The target is an HTH binding protein from Gaiavirus.

Target sequence: MPQFIDDPRWSTENVSKIMQHNGIHSPADLAKAIPISRATLYRAFGTNWSGRATERLVEAIAVRFRVPSYLLVKESPCSAPQPTKRPESGKRNRSGSRGDR

Starting nanobody, numbered sequentially rather than by an antibody scheme: QVQLVESGGGSVQAGGSLRLSCVASGDTSSISVMGWFRQAPGKEREGVAALFKKFDISYYADSVKGRFTVSLDNAKNTVYLQMNSLKPEDTALYYCAAAPRLDASPLGQEYYDYWGQGTQVTVSA

The predicted pose of the binder on its target:
């Protein structure tokens, strides 16, 4: 999971799709599903799944709905993977416990 | 296991369109992500597009954004790649790929377990 050095923002489109799939229509509904207060969730999301993402909140949502953390936030322009480059080394984010190459 | 079969490749003039299809069979319920990759002669294989099936979330390589669209027909277990405004540099062997899990990069070929045989796309000037 990337460091949140520059207060990454939610991917509003992706978060909205994930929440809709799980029957979550508001931060109030989300508060029923994860152990974070309504007030905290409204500060983080407003009313339209937008705003600032914190590491704690990204992790809580990723674990609860079993999605990769990178789906939930916008990529930083400086750290975005280049489409024309392969991942370096044999390491993969697969079901293995470490990069098993 | 999962088997993937691509079709829809062919030859087209620059500016034209093609639609590729990828039919998945076997244990398709285990697939979370489907991707399209391409390899031109003498170049490394690169990710083109990916679709997270459950959420209908798509990712695209910068070189194809706005021109290519990935979509899914769940009833037919078929993923499509609609390629519009084709350019000669889009000429490549196109592969369909599938992964059972969501990983760090949807356009990284190392994260895909199942691969098709490829379908050729040739774009002439």
């Amino acid at each position: 999971m990337p460091q949140f050095i520059d207060d990454p923002r939610w991917s509003t489109e992706n978060v909205s799709k994930i929440m809709q799939h799980n029957g979550i229509h508001s931060p109030a509904d989300l508060a029923k599903a994860i152990p974070i207060s309504r007030a905290t969730l409204y500060r983080a999301f407003g009313t339209n799944w937008s705003g600032r993402a914190t590491e704690r909140l990204v992790e809580a949502i990723a674990v609860r709905f079993r999605v990769p953390s990178y789906l939930l936030v916008k990529e930083s322009p400086c750290s975005a993977p280049q489409p024309t480059k392969r991942p370096e080394s044999g390491k993969r984010n697969r079901s293995g416990s470490r990069g098993d190459r | 296991q999962v088997q993937l079969v691509e079709s829809g490749g062919g030859s087209v003039q620059a500016g034209g369109s093609l639609r590729l299809s990828c039919v998945a069979s076997g244990d398709t319920s285990s697939i979370s992500v489907m991707g399209w990759f391409r390899q031109a002669p003498g170049k490394e294989r690169e990710g083109v597009a990916a679709l997270f099936k459950k959420f209908d979330i798509s990712y695209y390589a910068d070189s194809v954004k706005g021109r290519f669209t990935v979509s899914l027909d769940n009833a037919k277990n078929t993923v499509y790649l609609q390629m519009n405004s084709l350019k000669p540099e889009d000429t490549a062997l196109y592969y369909c790929a599938a992964a059972p899990r969501l990983d760090a990069s949807p356009l990284g070929q190392e994260y895909y377990d199942y691969w098709g045989q490829g379908t050729q796309v040739t774009v002439s000037a």

All structures and binding effects described here are predicted by computer, not measured in experiments.

What does G108L/E110N do in the binder's CDR3 loop?

It is predicted to leave binding about the same. Neither original residue has a steady contact with the target. In a shifted pose, Leu108 rests against the target's Pro83, while Asn110 still finds no lasting partner. The added nonpolar contact brings no clear benefit, so the starting design remains the parent, the design on which the next round builds.

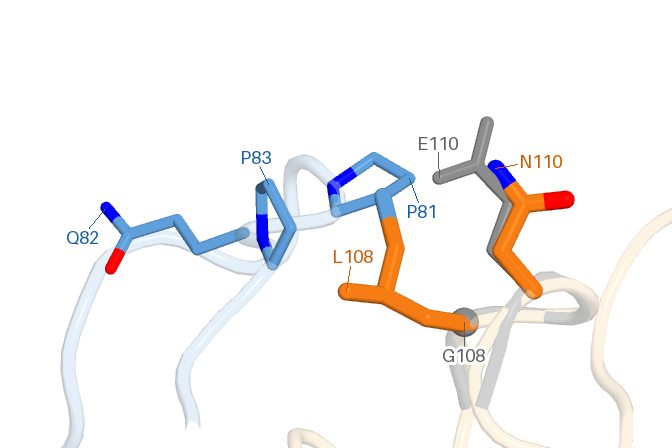
G108L/E110N near target Pro81, Gln82 and Pro83, with the old binder overlaid on the new pose, old side chains gray, new ones orange and target residues blue. In every panel, a dashed line is a polar contact in that particular model; only those that persist from model to model count as bonds in the text.

How does F55Y/I57T, in CDR2, fare?

The pair is predicted to improve binding. Tyr55 keeps the phenylalanine's contacts with target Ile18, His21 and Val67, and adds a hydrogen bond to Asn22. The smaller Thr57 stays against target Asn14 and Ile18 but trades Lys17 for Leu71.

As the pose shifts, binder Lys54 leaves target His21 and hydrogen-bonds to the backbone of Phe65. Binder Asp56 gains a salt bridge with target Lys17, and the backbone of binder Ser58 bonds to target Asn14. This polar network plausibly explains the gain, though neither mutation can be credited alone. Both are carried forward.

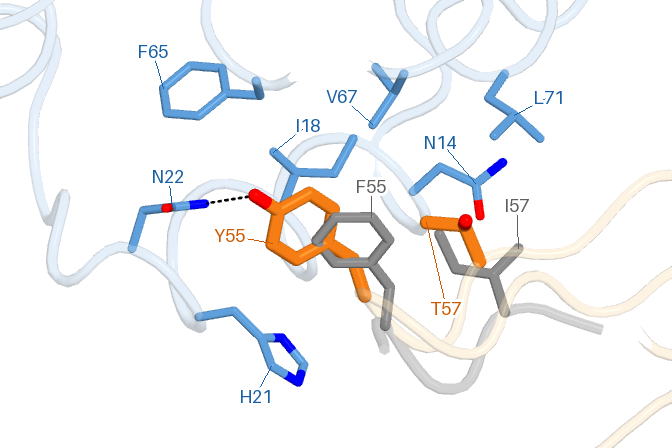
F55Y/I57T among target Asn14, Ile18, His21, Asn22, Val67 and Leu71.

What happens with F52S/Y55I?

Predicted binding is greatly impaired, and the parent stays. In the parent, Phe52 lies against target Tyr70 and Leu71, beside the patch that Tyr55 covers. The variant cannot be placed reliably on the target, so its contacts are unknown, but losing both CDR2 rings probably removes much of the nonpolar contact surface.

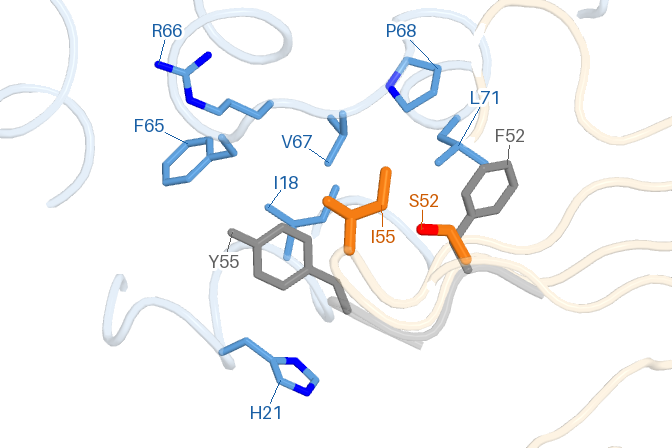
F52S/Y55I overlaid on the parent's pose, near target Ile18, His21, Val67 and Leu71.

And Y55N on its own?

This mutation is predicted to impair binding severely and is dropped. No dependable pose emerges. Asparagine can form hydrogen bonds, but it is probably too short and polar to cover target Ile18 and Val67 while reaching Asn22, as tyrosine does.

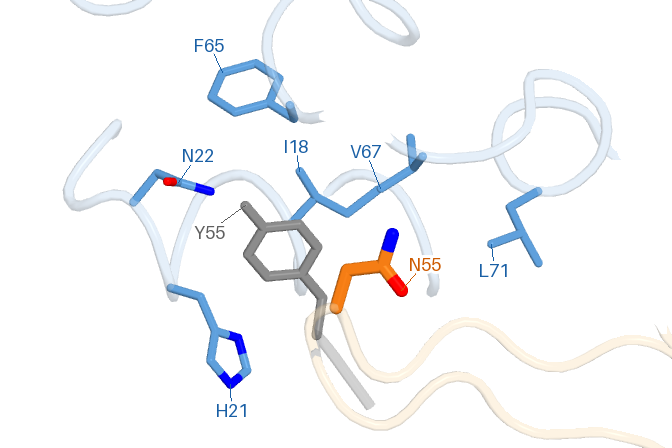
Y55N overlaid on the parent's pose, near target Ile18, His21, Asn22 and Val67.

What is the effect of Y59E, further along CDR2?

It is predicted to impair binding sharply, so Tyr59 stays. That tyrosine leans on target Tyr70 and hydrogen-bonds to Ser76, whereas the variant's position is uncertain. Glutamate replaces the ring with a negative charge, which may be costly to shield from water against an aromatic neighbour.

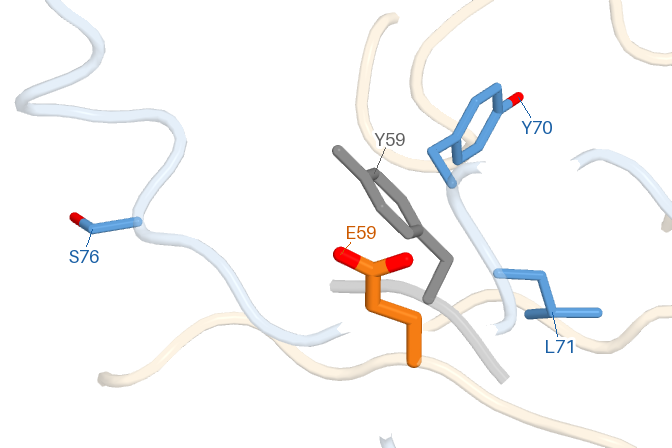
Y59E beside target Tyr70, Leu71 and Ser76.

What comes of changing both loops with Y55H/L102K?

The prediction is strongly impaired binding, and neither mutation is kept. There is no trustworthy pose to inspect. Histidine is aromatic but lacks tyrosine's reach toward target Asn22, and lysine puts a charge where binder Leu102 meets target Pro68. Either could contribute.

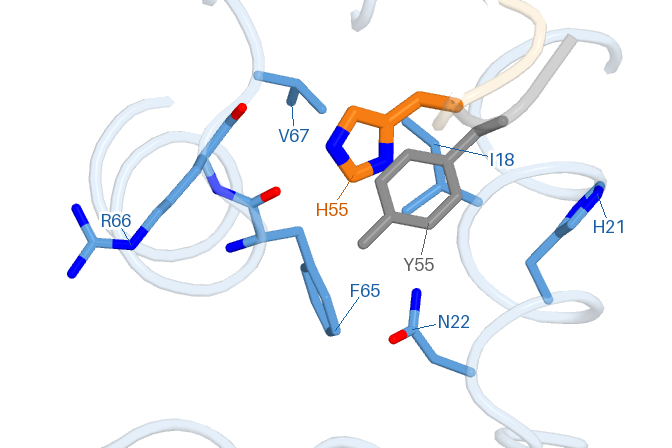
Y55H overlaid on the parent's pose, near target Ile18, His21, Asn22 and Val67.

How does the binder respond to F52W/S58N?

These CDR2 mutations are predicted to impair binding, so the parent stands. Trp52 keeps target Leu71 but exchanges Tyr70 for Val67 and Pro68. Asn58 retains the backbone hydrogen bond to target Asn14 and adds a bond to Glu13. However, the pose moves, separating binder Tyr55 from target Asn22 and breaking the bond from binder Lys54 to the target's Phe65 backbone. The new contacts seem not to repay those lost elsewhere.

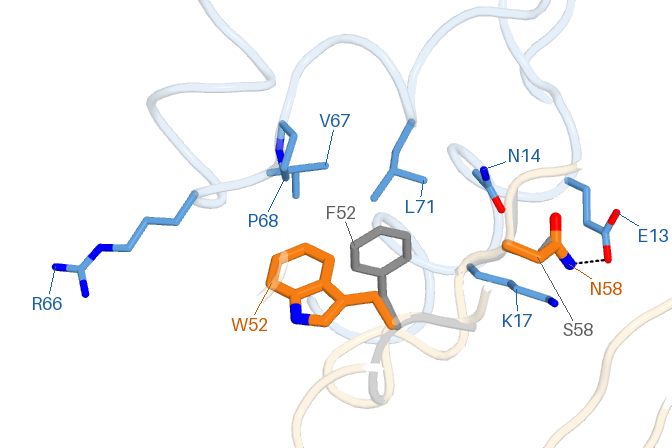
F52W/S58N near target Glu13, Asn14, Val67, Pro68 and Leu71, with the parent overlaid on the new pose.

What does A104V do in CDR3?

Predicted binding is essentially unchanged. The pose shifts, but valine only grazes target Tyr70, just as alanine does. Its extra nonpolar bulk apparently finds little to cover, and the mutation is not adopted.

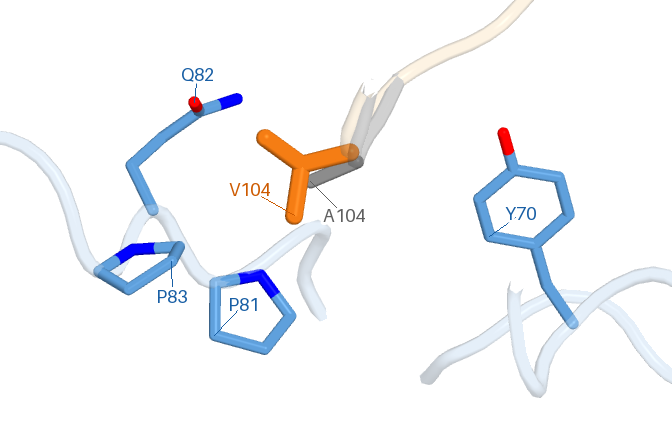
A104V near target Tyr70, Pro81, Gln82 and Pro83, with the parent overlaid on the new pose.

What about L102N/A104P in the same loop?

Together they are predicted to improve binding, and the variant becomes the parent. The local contacts do not explain why. Where Leu102 rests on target Pro68, Asn102 only brushes Arg66 and Pro68, and Pro104 remains at the fringe of target Tyr70. In the adjusted pose, though, binder Lys54 gains a hydrogen bond to the target's Arg66 backbone. Proline restricts backbone motion, so a change in loop shape may help CDR2 settle, but the two mutations are not tested separately.

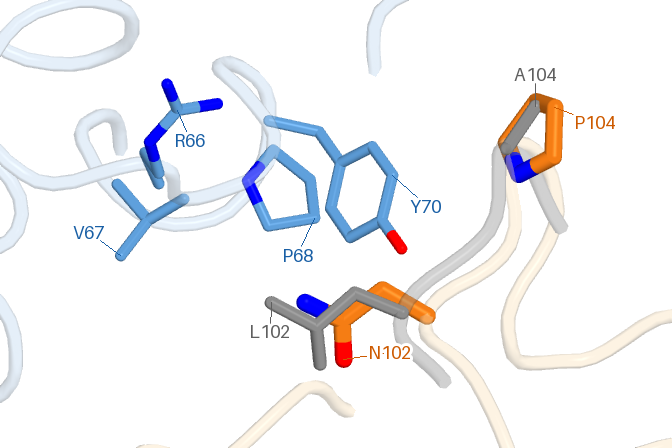
L102N/A104P beside target Arg66, Val67, Pro68 and Tyr70.

Where does Y55A/P106Y lead?

This round is predicted to impair binding heavily, and it is discarded without yielding a reliable pose. Alanine removes both the ring and the hydroxyl of binder Tyr55. In CDR3, a bulky tyrosine replaces the compact Pro106 that sits against target Tyr70. Given the earlier results at position 55, the loss says little about P106Y alone.

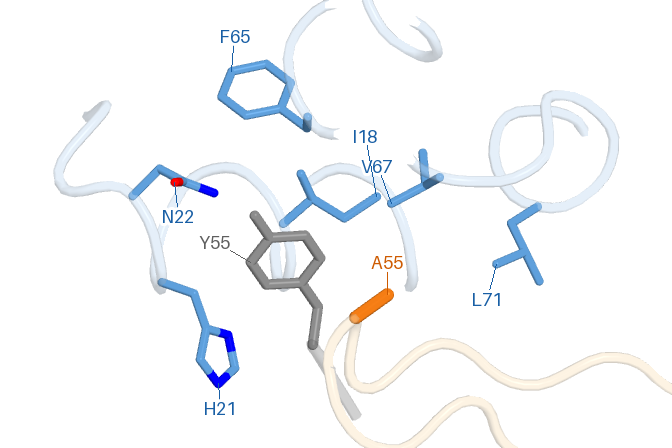
Y55A overlaid on the parent's pose, near target Ile18, His21, Asn22 and Val67.

What happens when D103P places a proline next to binder Pro104?

The mutation is predicted to improve binding and is carried forward. Asp103 makes only glancing contact with target Tyr70, whereas Pro103 hydrogen-bonds to it through the backbone. The pose shifts, and binder Tyr59 loses a contact with target Leu71. Proline has no amide hydrogen to donate, so its carbonyl presumably accepts the bond. The adjacent prolines may hold that group in a suitable orientation, and removing the aspartate's charge could also help.

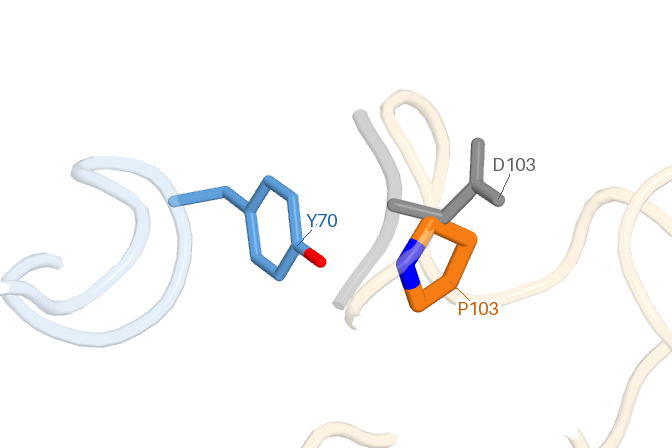
D103P beside target Tyr70, with the parent overlaid on the new pose.

How does S58Y/P104W compare with this parent?

It is predicted to impair binding greatly and is set aside. Tyr58 keeps serine's backbone bond to target Asn14 and adds packing and hydrogen bonds with Glu13 and Lys17. Trp104 meets target Arg98 instead of skimming Tyr70. In the altered pose, binder Tyr55 gains a bond to the target's Phe65 backbone, while binder Lys54 loses its bond to the Arg66 backbone.

These contacts do not readily explain so large a drop. Giving up the proline may loosen CDR3, and the two large rings may pull the binder out of its earlier fit.

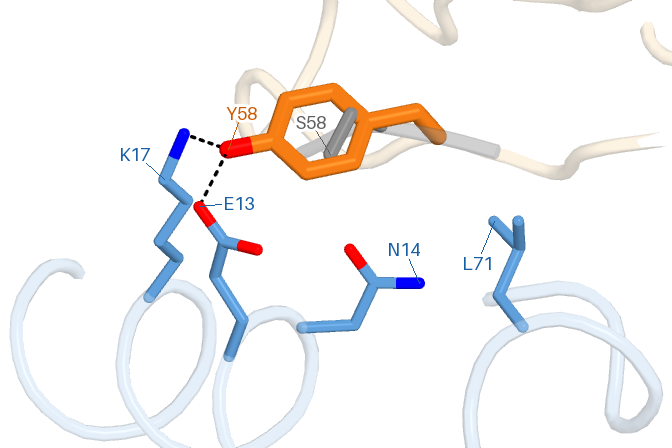
S58Y among target Glu13, Asn14, Lys17 and Leu71.

What follows from Y55F/N102Y?

A large impairment of binding is predicted, so the parent is retained. Phe55 still covers target Ile18, His21 and Val67, but has no hydroxyl to bond with Asn22. Tyr102 lies against target Pro68, as Asn102 now does in the parent. The pose also moves, costing binder Lys54 its bonds to the target backbone and binder Tyr59 its bond to target Ser76. This suggests that the hydroxyl helps align the wider interface, although N102Y may share the responsibility.

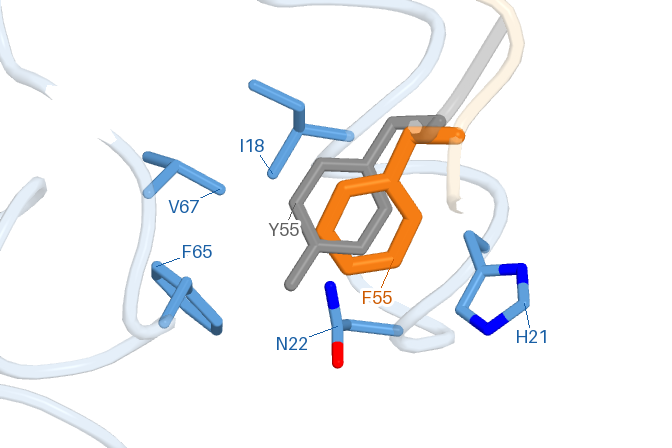
Y55F among target Ile18, His21, Asn22, Phe65 and Val67.

What does Y55T do?

Threonine here is predicted to impair binding severely and is not kept. The variant has no well-defined placement. Threonine offers a hydroxyl, but so close to the backbone that it probably cannot reach target Asn22, and it has no ring to lay against His21.

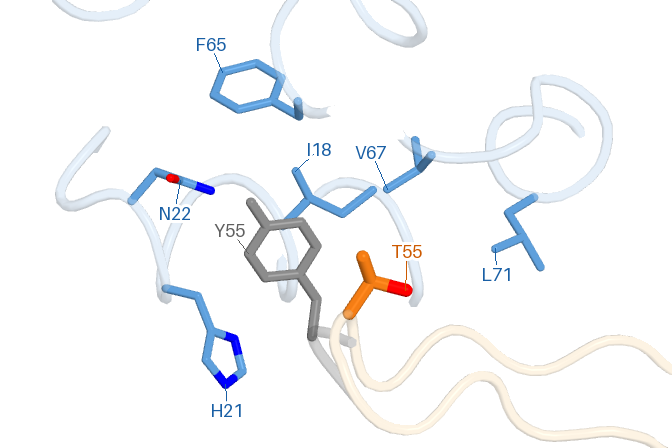
Y55T overlaid on the parent's pose, near target Ile18, His21, Asn22 and Val67.

And a longer side chain, with Y55R?

Predicted binding is again greatly impaired, so Tyr55 stays. No convincing pose is found. Arginine has length and hydrogen-bond donors, but its flexible, charged side chain is likely a poor match for the target's nonpolar Ile18 and Val67.

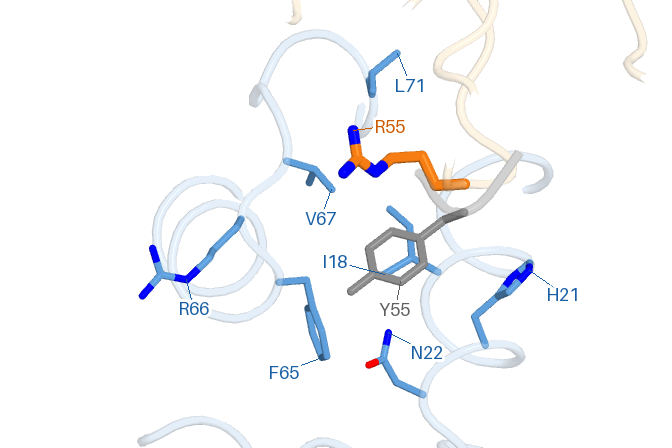
Y55R overlaid on the parent's pose, near target Ile18, His21, Asn22, Arg66 and Val67.

How does F52L/Y55F turn out?

The combination is predicted to impair binding sharply, leaving the parent in place. Both new side chains are hydrophobic, yet the binder cannot be positioned with any certainty. Leucine may fit target Tyr70 and Leu71 less well than a flat ring, and phenylalanine cannot hydrogen-bond to target Asn22. Their separate costs are unknown.

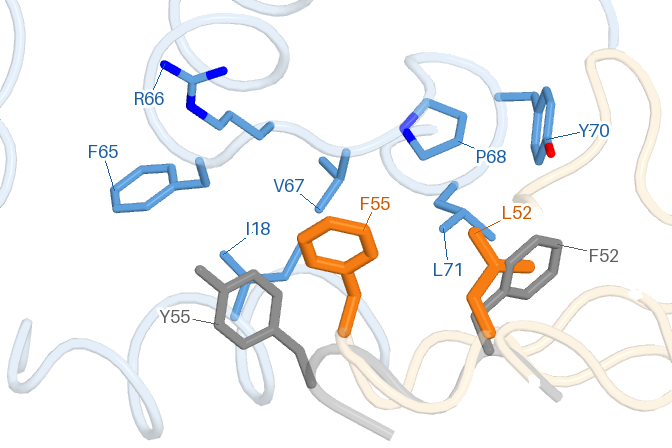
F52L/Y55F overlaid on the parent's pose, near target Ile18, Val67, Tyr70 and Leu71.

Which design comes out best overall?

It carries F55Y/I57T/L102N/D103P/A104P. Its interface is modelled with confidence, and it is predicted to bind far better than the starting nanobody.

Final sequence: QVQLVESGGGSVQAGGSLRLSCVASGDTSSISVMGWFRQAPGKEREGVAALFKKYDTSYYADSVKGRFTVSLDNAKNTVYLQMNSLKPEDTALYYCAAAPRNPPSPLGQEYYDYWGQGTQVTVSA

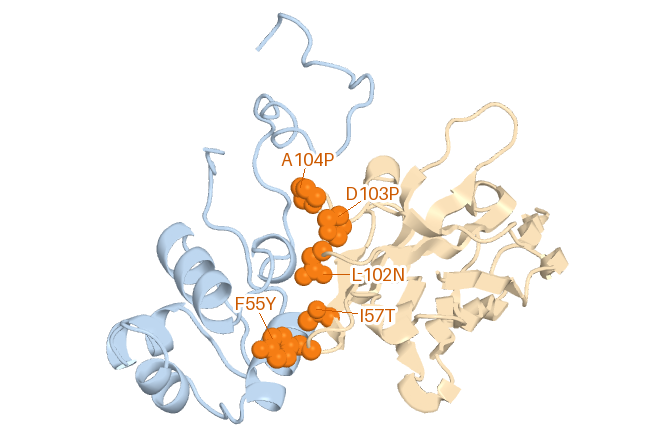
The final complex, with the target pale blue, the binder pale orange and side chains that differ from the start as orange spheres.

What does this target want from a binder?

The predictions favor an interface led by CDR2, with aromatic rings surrounded by polar bonds. The clearest preference is for tyrosine at binder position 55, where the ring covers target Ile18, His21 and Val67 and the hydroxyl reaches Asn22. Binder Phe52 supplies a ring against target Tyr70 and Leu71, and binder Tyr59 joins target Tyr70 and Ser76.

Around these, the favored design uses Lys54 to bond to the target backbone at Phe65 and Arg66, an acidic Asp56 opposite target Lys17, and small, polar Thr57 and Ser58 by target Asn14. Its framework Lys65 also bonds to the target's Lys74 backbone, though binder positions 54, 56 and 65 are never varied. In CDR3, the predictions favor Asn102 by target Pro68 and prolines at 103, 104 and 106 around target Tyr70.

They argue against replacing binder Tyr55 or putting glutamate at 59 and, less directly because those mutations come in pairs, against resizing Phe52 or placing large rings at 58 and 104. Extra contacts bring no predicted gain in the rounds where the pose shifts and established hydrogen bonds break.